# Substitutions in a nanobody directed at a DUF7352 domain-containing protein

The modelled nanobody covered several strands and neighbouring loops of a DUF7352 domain-containing protein from Bacteroidota, a surface that mixes hydrophobic side chains, charged groups and exposed backbone.

Target sequence, possibly one domain of the protein: MNTIHKFILPMKEESTITMPFGARIIKGENQEGFVAIWAIINTAAPSVDRHFRLYKTGQEIKETPEKLVFIGRADIHVGMDIGMHIFELI

Starting nanobody (VHH, 123 residues): QVQLQESGGGLVQAGSSLRLACAATGSTSNILKMGWYRQAPGKQRGMVAIILDDGSTYYADSVKGRFTISRDNAKNTVYLQMNSLKPEDTATYYCHALSLIYTYGESDLKSYWGQGTQVTVSS

The predicted pose of the binder on its target:
Amino acid sequence: MNTIHKFILPMKEESTITMPFGARIIKGENQEGFVAIWAIINTAAPSVDRHFRLYKTGQEIKETPEKLVFIGRADIHVGMDIGMHIFELI
Amino acid sequence: QVQLQESGGGLVQAGSSLRLACAATGSTSNILKMGWYRQAPGKQRGMVAIILDDGSTYYADSVKGRFTISRDNAKNTVYLQMNSLKPEDTATYYCHALSLIYTYGESDLKSYWGQGTQVTVSS
């Protein structure tokens, strides 16, 4: 019932990922030039949409910072190194 | 499943041009990245050029200004235009695709590789 699932984020500032309700995000990291996140999920839980934001170092953040929950920082390697900061928007 | 078929390799003289093509077939709608890698005997495989689904491109320093990656979305085909070829460009060139896959409410990335096409550049 409880397990760890992986979700790949698109490489854009804003994204919405369908996840089991109550999923607890535990890590975000680079996988092959994209951001992957891992969460503890319950396989019996209903699905909900969760909202994510990716920001590079130096990028303007237009969201209210108090609505952003930090998940992690990933170094993205797509021919160059890009520092990517991973947040959930609450 | 994705299958990749390379074409366009061959034996050419230094200073010549070649155009490689990689046709993708199968479940191509979830491809996030395609690219060319090369491997010479006794060397590690290295990135040559990458094109992302948003059209962004990236190149190894050794080929910048000489090689151009492009994509024909209608044909699901990626091209590598190789100009001003040098003997050090001699290698097997592999097409790579990185695809998004979904399984039981999670997602992952899967790599697909072509069989490779030989490019030989003589002085």

All structures and binding outcomes were computed, not measured. Residues are numbered sequentially along each chain, not by an antibody scheme.

At the start, binder CDR3 residues 106 to 109 ran along target H5, K6 and I8 and reached Q31 and F34. CDR1 met target E32 and F34, while binder Y58 in CDR2 and M47 in the framework covered target V78 to M80. Each variant was made from and compared with the reference, the best design so far, which was initially the starting nanobody.

1. L52F, in CDR2, left predicted binding about the same and was not kept. The leucine had no consistent target contact, whereas the larger phenylalanine reached target F34 and V78, and binder K33 gained a salt bridge to target E32. An aromatic ring suits such hydrophobic neighbours, so the contacts did not explain the lack of benefit.

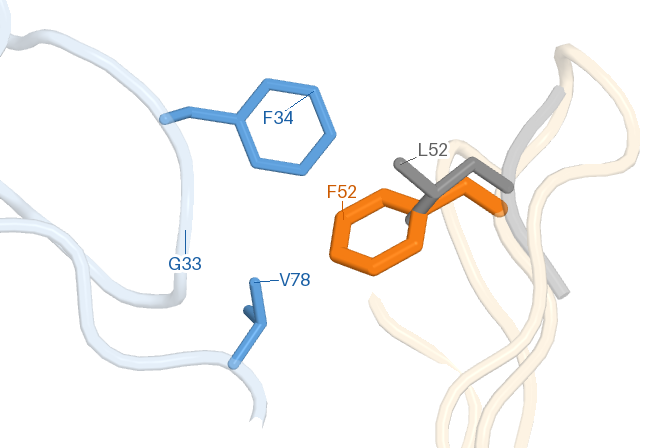
L52F is shown with target G33, F34 and V78, with the old side chain gray, the new one orange and target residues blue. Dashes in these pictures mark polar contacts in a single prediction; the text goes by what most predictions agree on, which may be fewer bonds.

2. E106V, in CDR3, was strongly disfavored by the calculation. The glutamate had rested against target H5 and hydrogen-bonded to the backbone of target K6; with valine, the nanobody could not be placed reliably. A short, branched, nonpolar side chain probably fits poorly beside this polar stretch of strand.

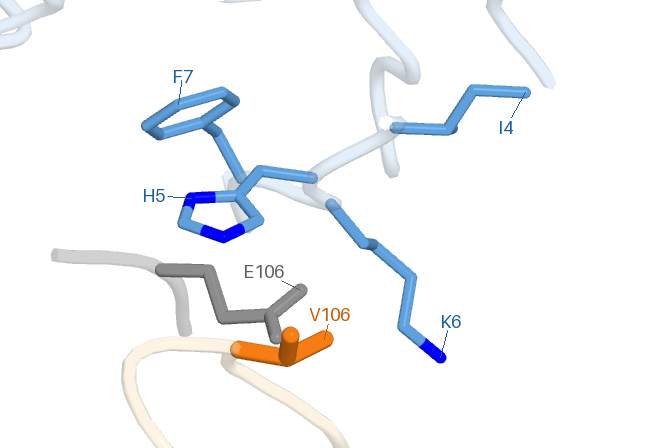
E106V is shown beside target I4, H5, K6 and F7.

3. Y58V+L98F+S111R came out far behind in the prediction, with no dependable binding arrangement. Binder Y58 had covered target V78 and M80. In CDR3, L98 had lain against target E32 and F34, and S111 had grazed E32. Lost coverage at 58 or crowding at 98 or 111 could have contributed, but the effects were not separable.

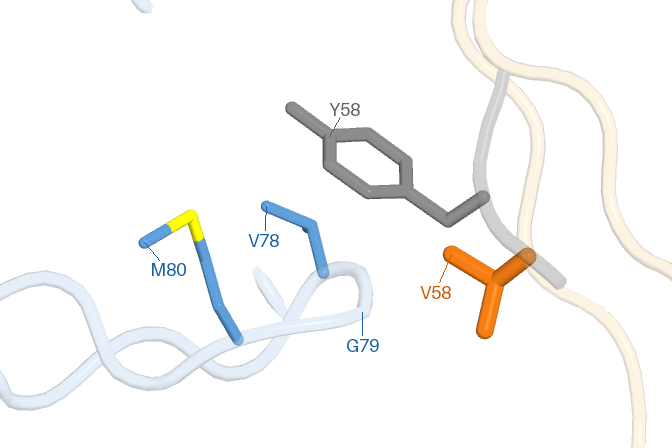
Y58V is shown near target V78, G79 and M80.

4. Y58M+D108Y+L109G was much less likely to bind, by the model, and its position on the target was uncertain. Besides the ring at 58, it removed binder D108, which formed a salt bridge with target K6 and a hydrogen bond with Q31, and binder L109, which nestled against target I8, Q31 and F34. Tyrosine lacks the charge and glycine lacks a side chain, so several losses may have combined.

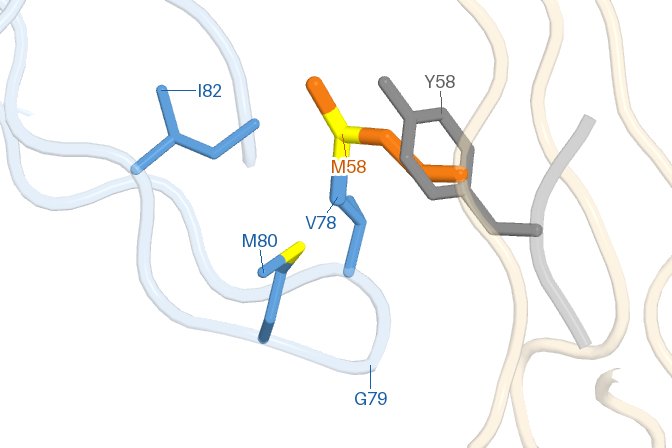
Y58M is shown with target V78, G79, M80 and I82.

5. Predicted binding was far weaker for E106N+D108R+L109Y, all in CDR3, and no reliable complex emerged. The variant shortened the residue beside target H5, put a positive charge where aspartate had paired with target K6, and enlarged the residue facing target I8 and F34. Repulsion and crowding were both plausible, though neither was isolated.

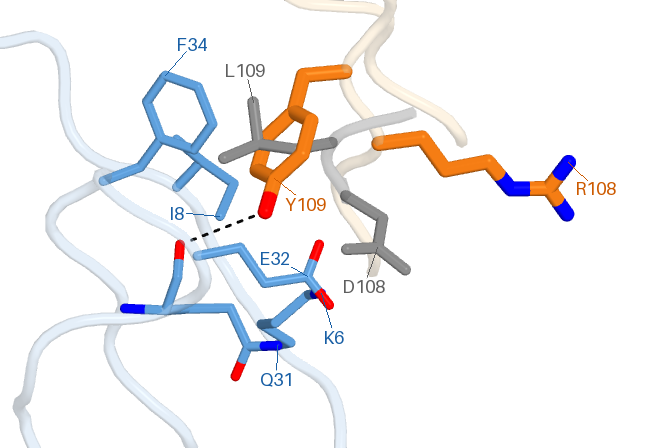
L109Y and D108R are shown with target K6, I8, Q31, E32 and F34.

6. E106D was expected to hurt greatly, and the model found no convincing placement. Aspartate keeps the charge of glutamate but is one methylene shorter. Negative charge was therefore not sufficient here, and the original contacts with target H5 and the K6 backbone may have depended on reach.

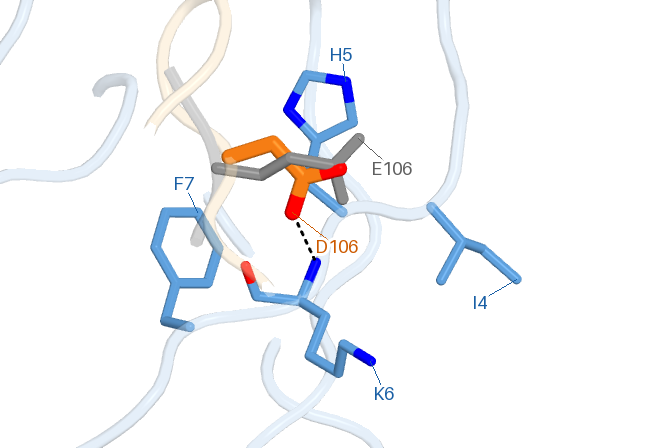
E106D is shown beside target I4, H5, K6 and F7.

7. E106T came out behind in the prediction, though less severely than valine or aspartate. Threonine preserved the contact with target H5 and the hydrogen bond to the K6 backbone. Neighbouring binder S107 gained a hydrogen bond to that backbone but lost its packing against target I8, suggesting that the shorter residue shifted the loop unfavorably.

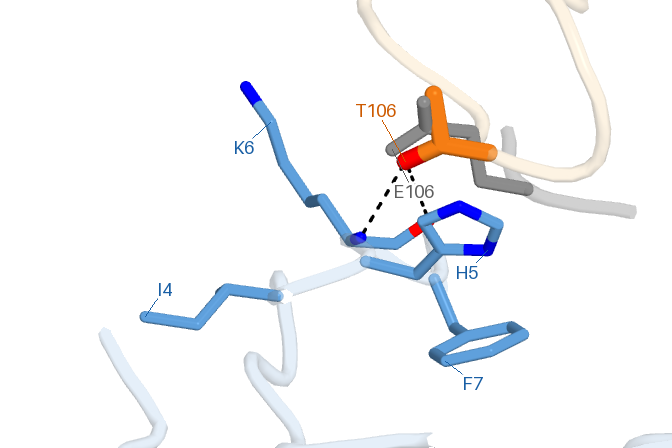
E106T is shown with target I4, H5, K6 and F7.

8. The calculation strongly disfavored L32S+L100Q+S107K and gave no trustworthy complex. Binder L32 in CDR1 had touched target F34, while L100 and S107 in CDR3 had touched target I8, with S107 also hydrogen-bonding to the strand's backbone. Making both leucines polar may have weakened hydrophobic packing, and lysine may have been unwelcome near target K6.

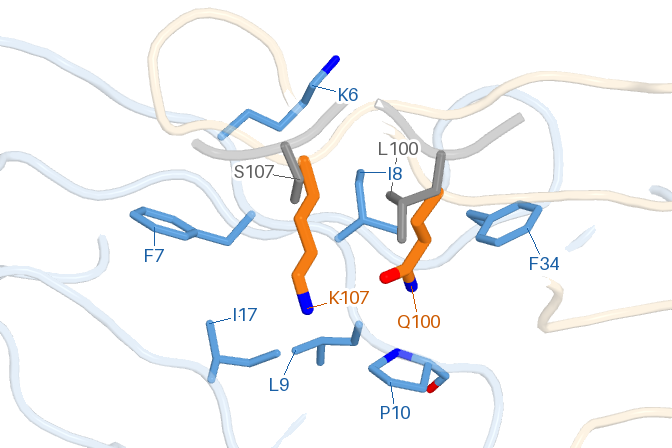
S107K and L100Q are shown with target residues including K6, F7, I8 and F34.

9. L32I+E106Y+L109F was far less likely to bind, by the model, which left its placement unresolved. The two leucines that had met target F34 stayed hydrophobic but changed shape, and the glutamate beside target H5 became a bulky aromatic. Poor steric fit was a possible cause, although no single substitution could be blamed.

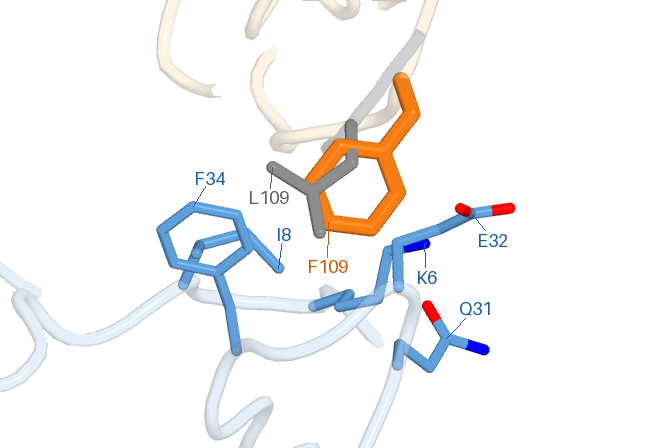
L109F is shown among target K6, I8, Q31, E32 and F34.

10. L52F+Y104G+E106Q came out ahead in the prediction and became the reference. Binder F52 reached target F34 and V78, where leucine had made no lasting contact. In CDR3, G104 only brushed target H5, as tyrosine had, and Q106 kept the H5 contact and the hydrogen bond to the K6 backbone. Glutamine has the length of glutamate without its charge, which supported the importance of reach. Since L52F alone had been neutral, the gain presumably involved one or both CDR3 substitutions, perhaps together with F52.

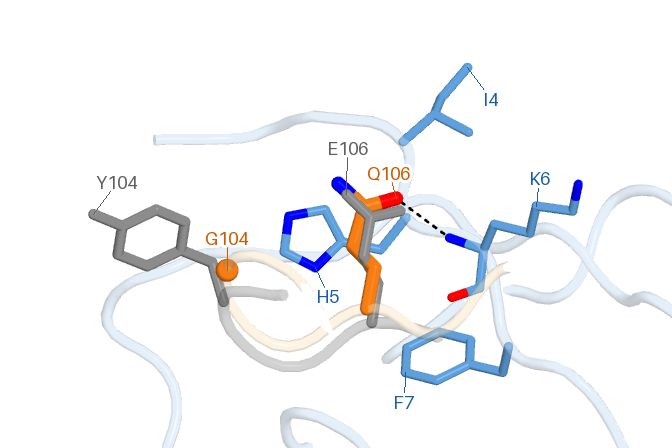
E106Q and Y104G are shown beside target I4, H5, K6 and F7.

11. L100M+G105A+S107E, all in CDR3, made predicted binding much weaker. Binder M100 still met target I8, and A105 stayed at the fringe of target H5 and F7. Binder E107 kept the hydrogen bonds to the target backbone but leaned on F7 instead of I8, while binder Q106 gained contact with target K6. These modest changes did not clearly explain so large a loss, though the loop may need small residues at 105 or 107.

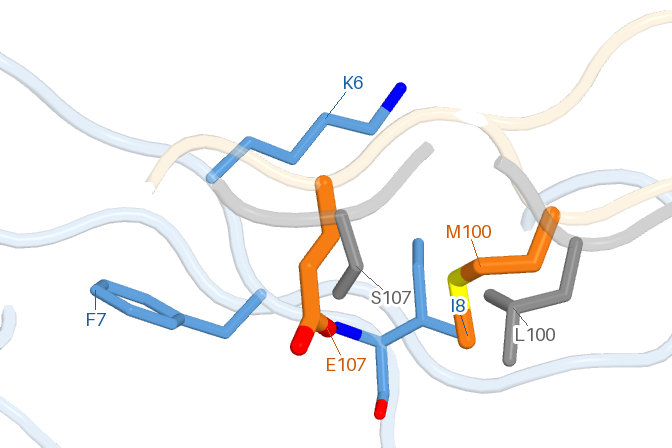
S107E and L100M are shown with target K6, F7 and I8.

12. K33D, in CDR1, was expected to hurt severely, and the complex could no longer be modelled with confidence. The lysine had lain against target E32, forming a salt bridge with its side chain and a hydrogen bond with its backbone. Aspartate is shorter and negatively charged, so it probably replaced attraction with repulsion.

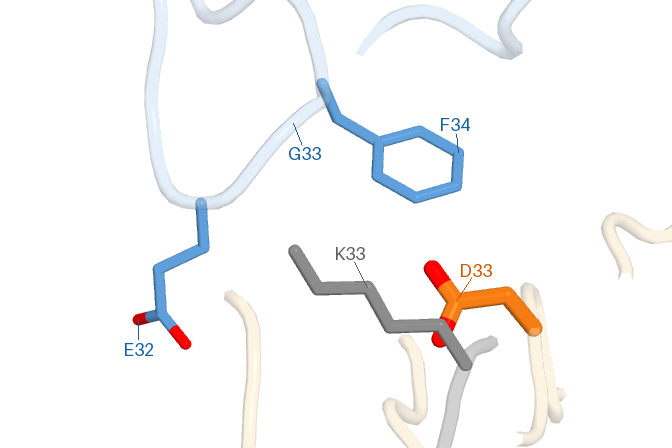
K33D is shown near target E32, G33 and F34.

13. L98V, in CDR3, was favored by the calculation and was carried forward in the new reference. Valine kept the contact with target E32 but gave up the one with F34. Binder K33 now lay against target F34, binder M47 regained target G79, and binder Y58 reached target I82. The smaller side chain may have let the surrounding interface settle more closely, a reading compatible with the poor result of the variant containing L98F.

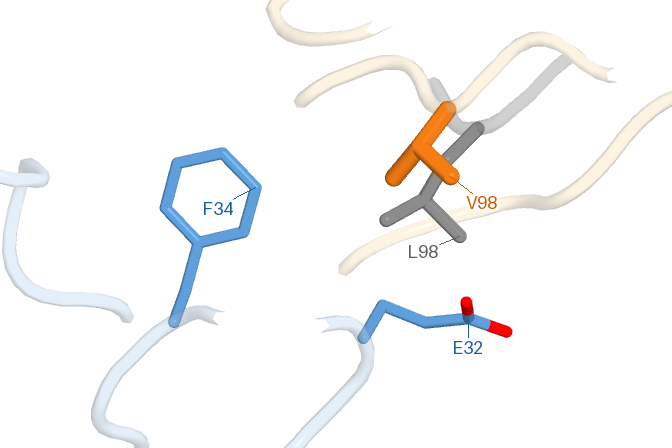
L98V is shown with target E32 and F34.

14. T103S made no appreciable difference to the prediction and was not kept. Neither threonine nor serine at this CDR3 position held a consistent contact with the target, so removing a methyl group probably mattered little to the interface.

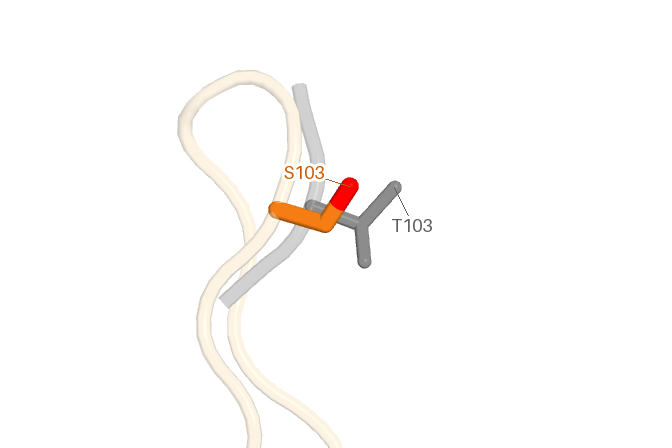
T103S is shown with no target residue close enough to be drawn.

15. K33R+S99K+S111T came out about level in the prediction, leaving the reference unchanged. Binder R33 kept the hydrogen bond to the target E32 backbone and the contact with F34, but lost the salt bridge. In CDR3, position 99 still had no steady partner and 111 still only skimmed target E32. Binder V98 moved from target E32 to F34 and binder M47 gained target V78, so gains and losses may have cancelled.

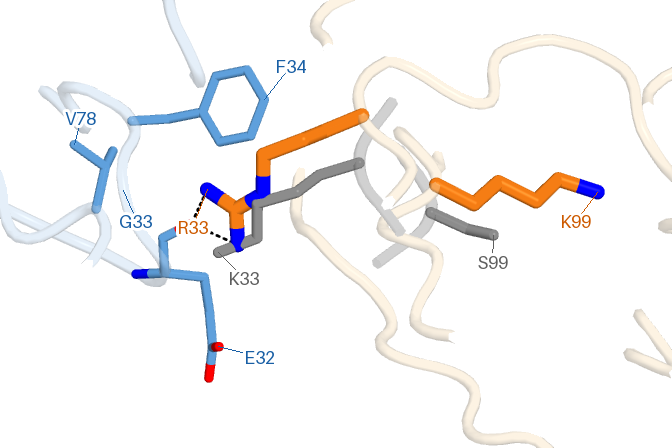
K33R and S99K are shown with target E32, G33, F34 and V78.

16. With Q106Y, predicted binding was far weaker. Tyrosine lay against target H5 and K6 but lacked glutamine's hydrogen bond to the K6 backbone, and binder S107 lost its packing against target I8. Aromatic bulk apparently could not replace a well-placed polar group along this strand.

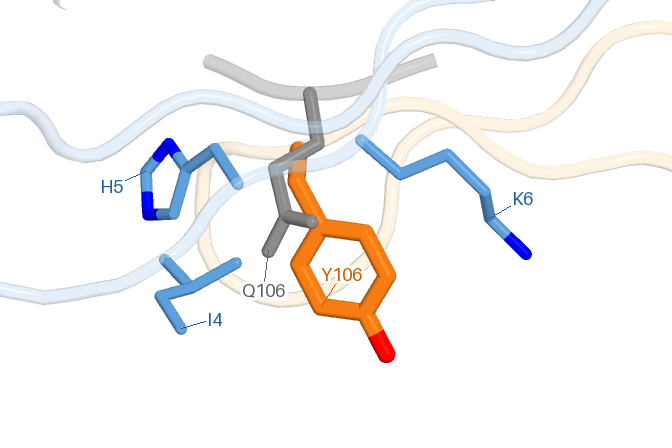
Q106Y is shown beside target I4, H5 and K6.

17. K33R+G105Y+Q106Y fell far behind in the prediction. Binder Y105 gained packing and a backbone hydrogen bond with target H5, but Y106 again lacked the bond to target K6, and R33 lacked the salt bridge. Binder F52 and Y58 lost target V78 as M47 gained it, Y58 hydrogen-bonded to target K56, and V98 traded target E32 for F34. Q106Y had caused a large loss alone and could account for this one.

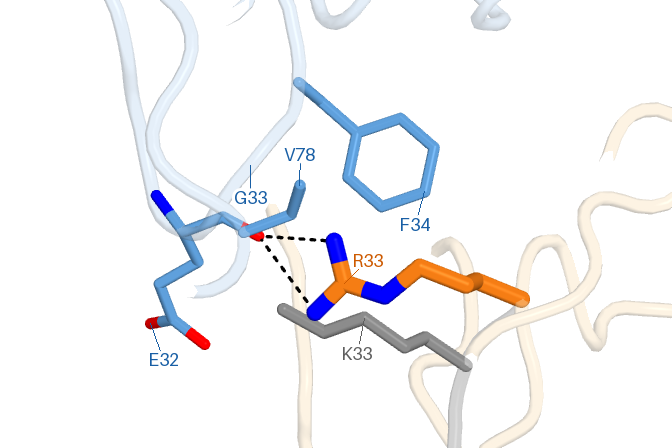
K33R is shown near target E32, G33, F34 and V78.

18. K33R+Y58D+Y102F was less likely to bind, by the model. Binder D58 hydrogen-bonded to the target M80 backbone in place of tyrosine's packing against V78 and I82. Binder R33 again lacked the salt bridge, F52 lost target V78 and V98 lost target E32, while CDR3 position 102 remained without a steady contact. Because K33R had been tolerated in variant 15, reduced hydrophobic coverage at 58 was the likeliest cause, though it was not tested alone.

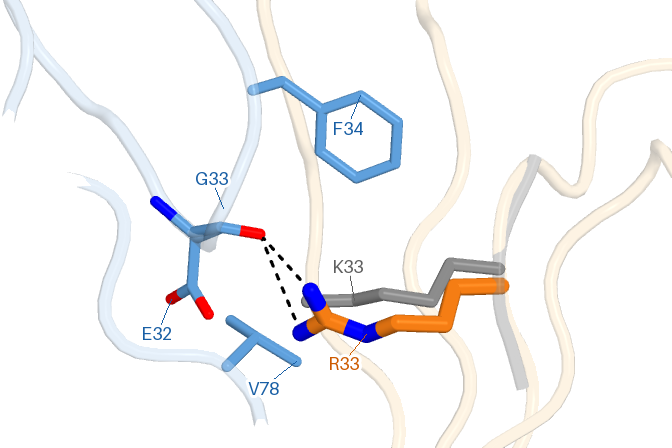
K33R is shown with target E32, G33, F34 and V78.

The best design overall was variant 13, carrying L52F+L98V+Y104G+E106Q. Its predicted binding was much stronger than that of the starting nanobody, and its interface was modelled with moderate confidence.

Final sequence: QVQLQESGGGLVQAGSSLRLACAATGSTSNILKMGWYRQAPGKQRGMVAIIFDDGSTYYADSVKGRFTISRDNAKNTVYLQMNSLKPEDTATYYCHAVSLIYTGGQSDLKSYWGQGTQVTVSS

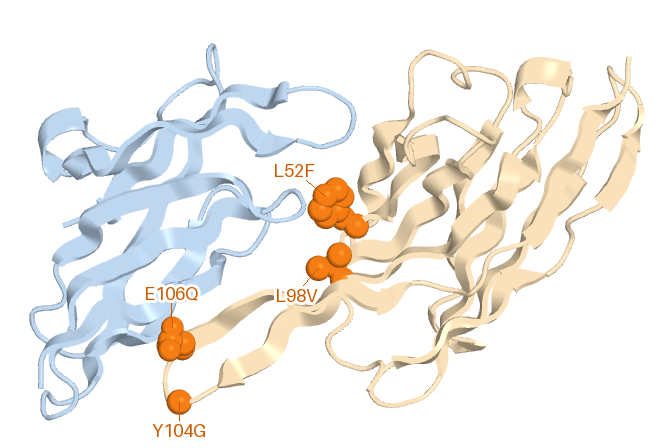
The whole final complex is shown with the target pale blue, the binder pale orange and the side chains that differ from the start as orange spheres.

For this target, the predictions favor a CDR3 that follows the target strand from H5 to I8. Binder position 106 gave the clearest evidence, preferring a long, flexible polar residue, glutamine or glutamate, hydrogen-bonded to the target K6 backbone. The best design also kept a small S107 against that strand, an acidic D108 paired with target K6, and leucines at 100 and 109 over target I8. These positions were changed only in combinations, so their individual requirements are less certain.

Around target E32 and F34, the predictions favor a positive residue at binder position 33 and a compact hydrophobic one at 98, with binder L32 retained against F34. Binder M47, I50, F52 and Y58 supply hydrophobic and aromatic cover for target M11, F34, V78, G79 and I82, although F52 brought no gain alone. The calculations argue against short or aromatic residues at 106 and an acid at 33, and more tentatively against removing the ring at 58 or enlarging 105 and 107.